User: How can a nanobody grip a sheet where greasy side chains lie among charged and polar ones? My target is a nuclear transport factor 2 family protein from Rheinheimera.

Target: MISLNPTIASYWHAFNRHDTEALLSCFDPEAVLLYQNQIWVGCADIQRWQHQHQQQLQLVGAAEQAGQTLVQAKAGQQVWCYMFALQDGKISRLIVEPGVAA

Starting nanobody: QVQLVESGGGLVQAGGSLRLSCAASGFTFRIAAMAWYRQAPGKEREWVAAIPAGGDNARYADSVKGRFTISRDNAKNTVYLQMNSLKPEDTAVYYCNVLELTPGYEMRDYWGQGTQVTVSA

Structure prediction before any mutation:
Amino acid sequence: MISLNPTIASYWHAFNRHDTEALLSCFDPEAVLLYQNQIWVGCADIQRWQHQHQQQLQLVGAAEQAGQTLVQAKAGQQVWCYMFALQDGKISRLIVEPGVAA
Amino acid sequence: QVQLVESGGGLVQAGGSLRLSCAASGFTFRIAAMAWYRQAPGKEREWVAAIPAGGDNARYADSVKGRFTISRDNAKNTVYLQMNSLKPEDTAVYYCNVLELTPGYEMRDYWGQGTQVTVSA
């Protein structure tokens, strides 16, 4: 069982349920999402990003590093690395990159 | 060590133009996303524009769309903000920002010292 910060756990629950309102509530109003060199800033951008990137992701692992949370997740055979930074209980920065699968 | 040094601010009349520069060092600039933020007196800092490492698909806050252009020169490790049709409400300290992902998957978020832009009516 993967133990996650409550905000990040809520992010994954909302993401996999396609619950846009719950997903956006996890983010700071000016949160920055970097997705494979695409930049999305703020709730309106992140909502558009979610609409274009709807997948079911299976959490594979998580680790805390330098006050940040790294989550590995799979969509089929693809592994993704999510790096979360929180500020005041909200996601302030999120970087998503393809993972190097073990 | 990461350094971001903004320049090009100043006093300009409404309708005028300024070009801000942010010279970067201490990280691999060409693979980093860069952004501009601003903070007016008595207000919270707000995002203005962002540009990915590849330079395509820059993003802008609604209040500056069509007037401001973010660009980058990877050979000079510099990001720019061209500000046209300036308005008094653009008066603020402008900050350069970088969000870096290290090879070890550590996220680093750095800010410059800021440059003052004052737009008189």

Advisor: It must bury the greasy surface without stranding polar groups. All structures and binding outcomes here are computed, not measured. Numbering is sequential along each chain; swapped residues are the binder's, and their contact partners the target's.

User: D56 has no steady partner, while M107 touches Q68, M83, A85, R93 and I95. Do D56N and M107I tend to improve or spoil binding?

Advisor: They tend to improve predicted binding, making this the current lead. I107 keeps a backbone hydrogen bond to Q68 and trades A85 for F84. Its branched shape may fit better, though D56N could contribute.

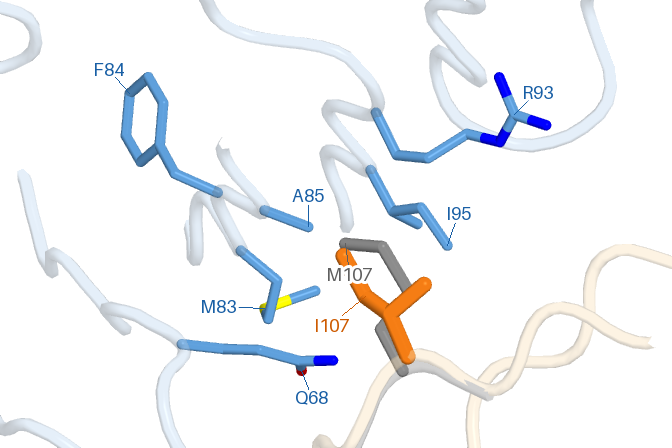
M107I (old side chain gray, new orange) among target Q68, M83, F84, R93 and I95 (blue). These views use one predicted model apiece and draw its polar contacts as dashes; the text follows the consensus of the predictions, so the two can differ.

User: L101 rests on M83 and I95, and E106 on A66. Could L101F and E106K give a tighter hold?

Advisor: No, a far looser predicted hold. No reliable pose emerges, so crowding by phenylalanine is only a guess.

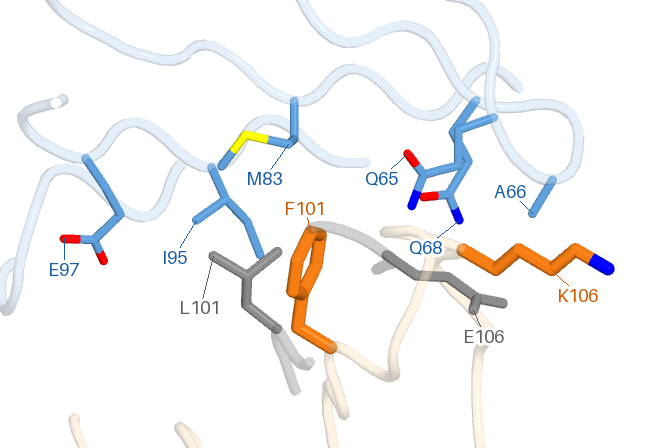
L101F and E106K overlaid on the earlier pose, near target A66, M83 and I95.

User: G54's backbone bonds to N37, and Y105 lies against M83. Would binding be better or worse after G54D and Y105N?

Advisor: Far worse, the prediction says. D54 loses the bond and N105 merely grazes the target. Either loss could matter.

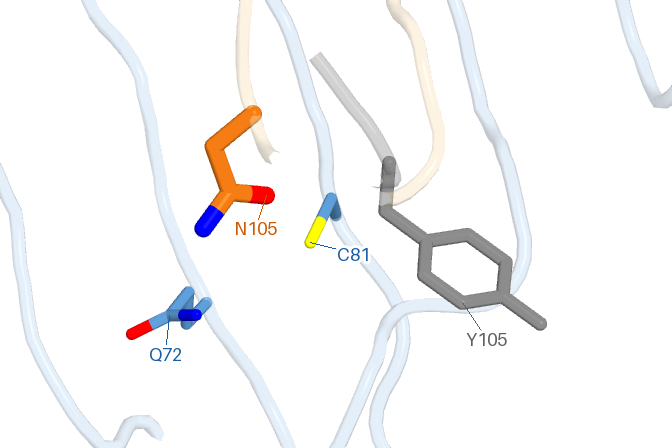
Y105N near target Q72 and C81, with the old binder overlaid on the new pose.

User: G54 bonds to N37, and I107 sits against M83 and I95. Do G54L and I107V improve on the current lead?

Advisor: No, predicted binding declines sharply, without a dependable pose. Glycine's flexibility or isoleucine's extra carbon may be missed.

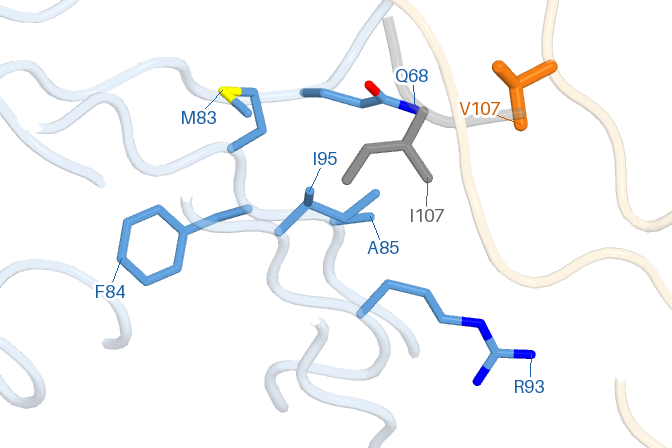
I107V overlaid on the earlier pose, near target M83, R93 and I95.

User: N97 grazes R93, G104's backbone bonds to Q65, and E106 touches A66. With N97Q, G104E and E106T, do we lose affinity?

Advisor: Yes, predicted affinity falls. All three new residues make only glancing contact, and the lost Q65 bond may contribute.

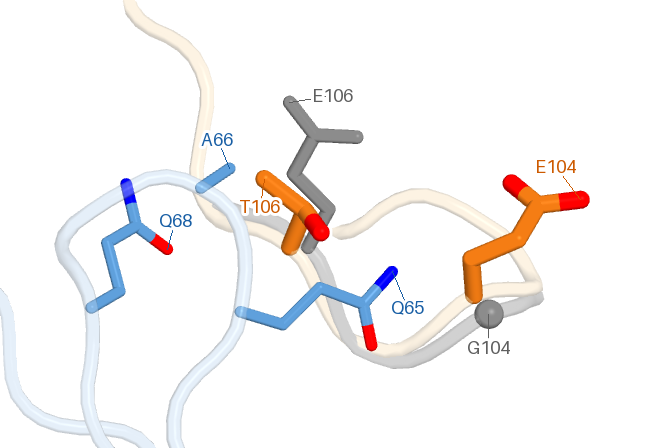
E106T and G104E beside target Q65, A66 and Q68.

User: A53 brushes N37, while R59 touches I39 and pairs with D45 near R48. Would A53G and R59Y be a gain or a loss?

Advisor: A large predicted loss. The pose is uncertain, but tyrosine cannot replace that salt bridge, a plausible cost.

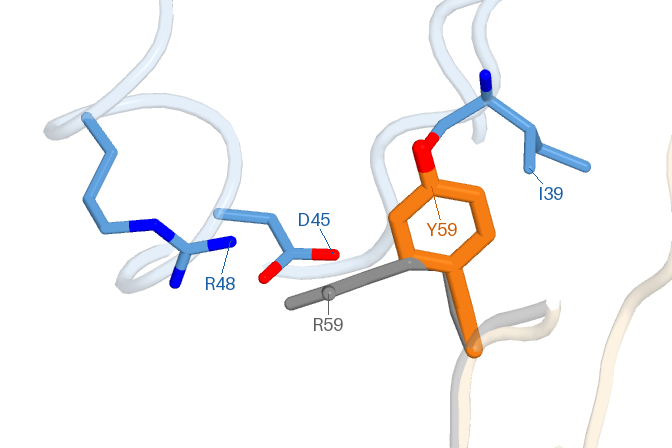
R59Y overlaid on the earlier pose, near target I39, D45 and R48.

User: Y105 and I107 both touch M83. Do Y105R and I107Y improve or spoil binding?

Advisor: They are predicted to spoil it badly. Y107 hydrogen-bonds to R93, but R105 finds no steady partner and binder L101 leaves M83, suggesting disrupted hydrophobic packing.

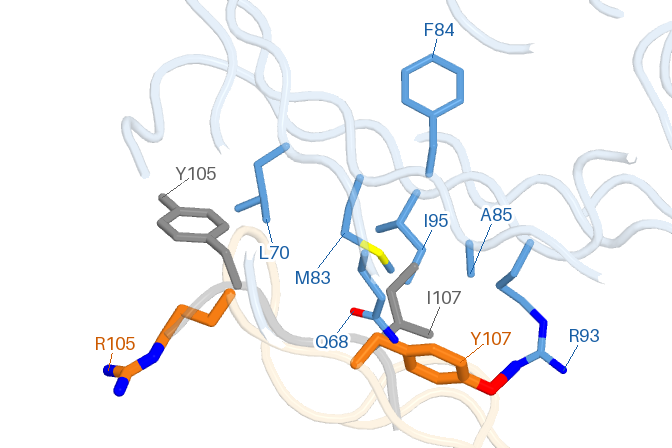
I107Y and Y105R near target L70, M83 and R93.

User: A33 touches L34, L99 touches V32, L34 and R93, and D109 pairs with R93. Could A33G, L99I and D109G tighten the hold?

Advisor: No, the modelled hold is far looser, with no trustworthy pose. Removing the salt bridge may hurt, but this round cannot separate the swaps.

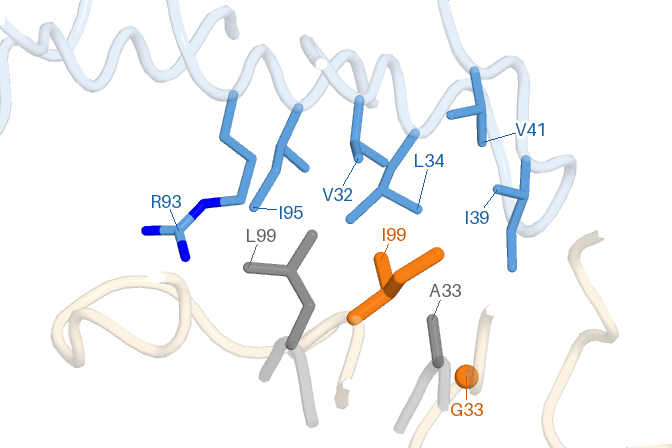
L99I and A33G near target V32, L34 and R93.

User: P52 meets N37 and I39, while L99 and D109 meet R93. Better or worse after P52R, L99Y and D109Y?

Advisor: Much worse, by prediction, and the pose is unresolved. Added bulk and a missing salt bridge are possible causes.

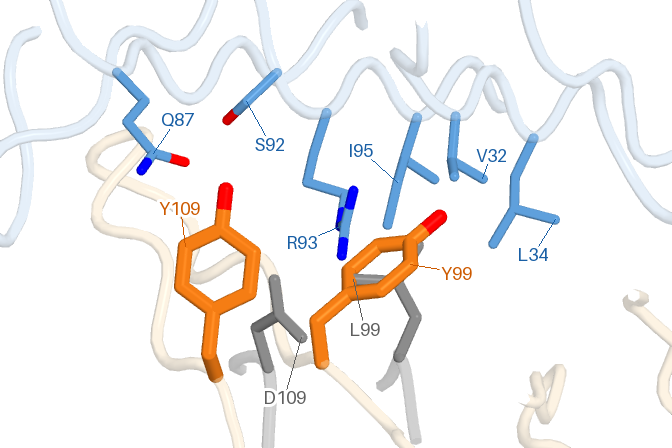
L99Y and D109Y overlaid on the earlier pose, near target V32, L34 and R93.

User: P52 touches N37 and I39, N57 skims I39, and E106 touches A66. Do P52N, N57Q and E106L improve on the current lead?

Advisor: Yes, predicted binding improves, and all three carry forward. N52 and Q57 hydrogen-bond to the backbones of N37 and I39 respectively, and L106 rests on Q65 and A66. Satisfying exposed backbone groups and adding packing may both help.

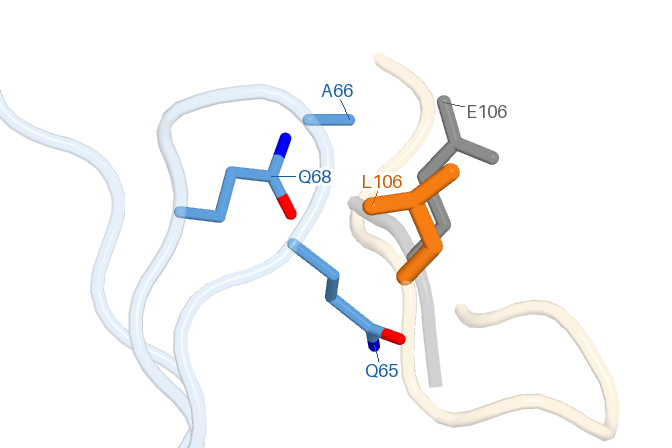
E106L beside target Q65, A66 and Q68.

User: Q57 bonds to I39, and I107 contacts Q68, M83, R93 and I95. With Q57T and I107M, do we lose affinity?

Advisor: Yes, computed affinity falls steeply, leaving no credible pose. Threonine may be too short for the bond, and restoring methionine may also cost something.

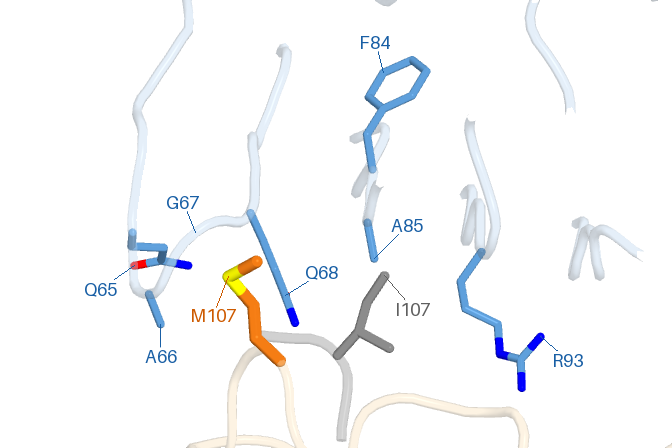
I107M overlaid on the earlier pose, near target Q68, F84 and R93.

User: Binder M34 has no steady partner, and L99 touches target V32, L34 and R93. Are M34A and L99I a gain or a loss?

Advisor: A predicted gain, giving a new current lead. A34 makes no steady contact, and I99 keeps V32 and R93. Binder R30 gains a salt bridge to E97, and binder N97 a hydrogen bond to R93, perhaps because the loops settle differently. L99I also appeared in a losing round, so its companions seem to matter.

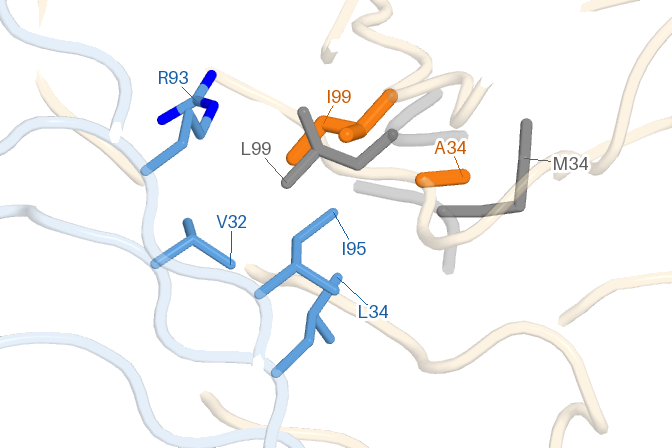
L99I and M34A with target V32, L34, R93 and I95.

User: A50 skims I39 and V41, and I99 touches V32 and R93. Do A50L and I99W improve or spoil binding?

Advisor: They greatly spoil predicted binding. Both add contacts, but binder A33, W47 and I107 lose packing against L34, E30 and M83 respectively. The bulk may pry neighbours away.

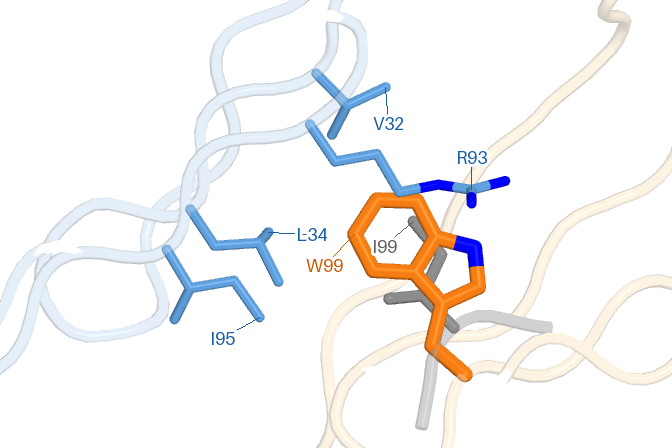
I99W among target V32, L34, R93 and I95.

User: Y105 now touches L70 and M83, and L106 touches A66 and Q68. Could Y105M and L106V tighten the hold?

Advisor: No, the predicted hold stays similar, so the current lead stands. M105 meets C81 and M83, and V106 meets Q65 and A66, apparently comparable packing.

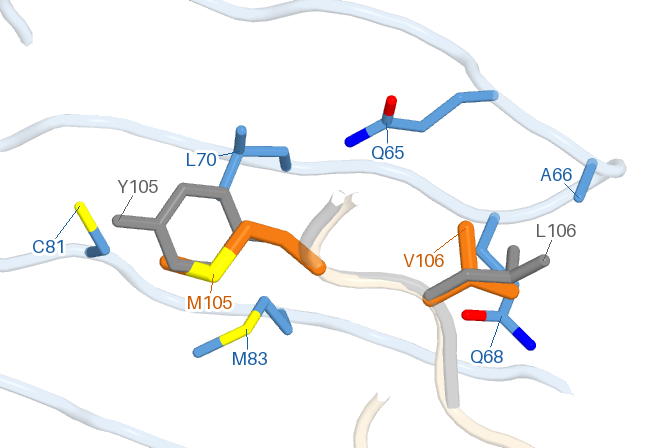
Y105M and L106V near target Q65, A66, C81 and M83.

User: I99 lies on V32 and R93, and I107 on M83, R93 and I95. Better or worse after I99W and I107T?

Advisor: Far worse, as modelled. W99 adds L34. T107 gains a hydrogen bond to Q68 but loses M83 and R93, while binder L101 leaves M83 and I95. The bond probably cannot repay the lost packing.

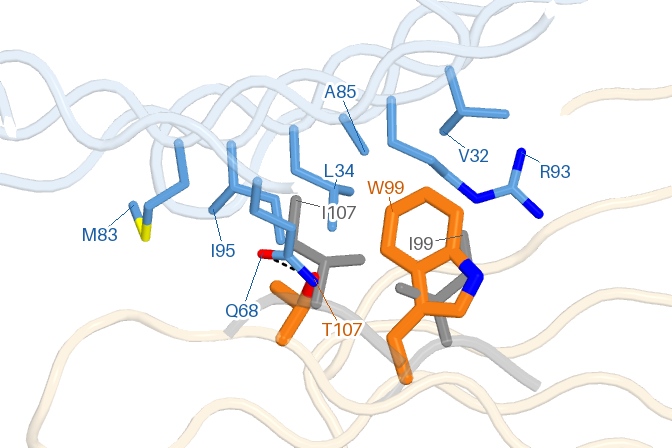
I107T and I99W near target L34, Q68, M83 and I95.

User: Y105 covers L70 and M83, and D109 pairs with R93. Do Y105D and D109S improve on the current lead?

Advisor: No, predicted binding declines. D105 keeps both contacts, while S109 hardly reaches R93. The lost salt bridge or a charge against greasy residues could explain it.

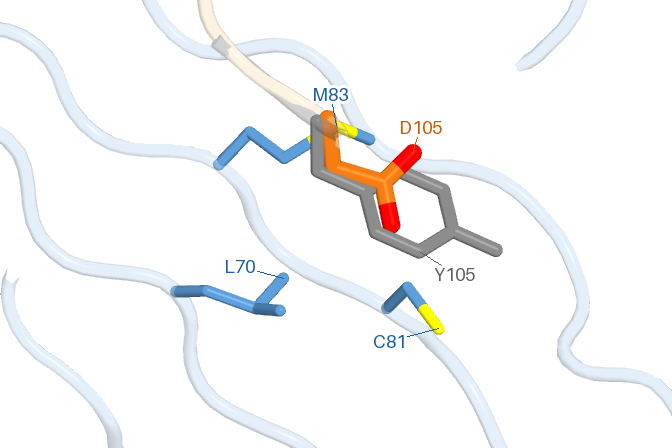
Y105D beside target L70, C81 and M83.

User: Which design is best overall, and what does this target want?

Advisor: The best carries M34A, P52N, D56N, N57Q, L99I, E106L and M107I. It is predicted to bind far better than the start, with a confidently modelled interface.

Final nanobody: QVQLVESGGGLVQAGGSLRLSCAASGFTFRIAAAAWYRQAPGKEREWVAAINAGGNQARYADSVKGRFTISRDNAKNTVYLQMNSLKPEDTAVYYCNVIELTPGYLIRDYWGQGTQVTVSA

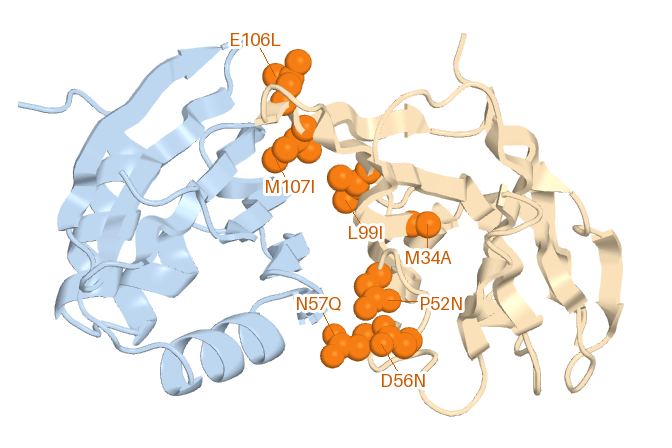
The final complex, with the target pale blue, the binder pale orange and changed side chains as orange spheres.

The predictions favor medium-sized hydrophobic side chains in CDR3: I99 against target V32 and R93, and L101 and I107 over M83 and I95. Binder positions 105 and 106 accept tyrosine with leucine, or methionine with valine.

Around that core, they favor binder amides N52 and Q57 bonding to the target's backbone, and salt bridges from binder R30, R59 and D109 to target E97, D45 and R93 respectively.

They disfavor designs with aromatics at binder 99, 101 or 107, charge at 105, replacements for G54 or G104, or broken salt bridges. Since swaps always came in groups, each single-position preference remains an inference.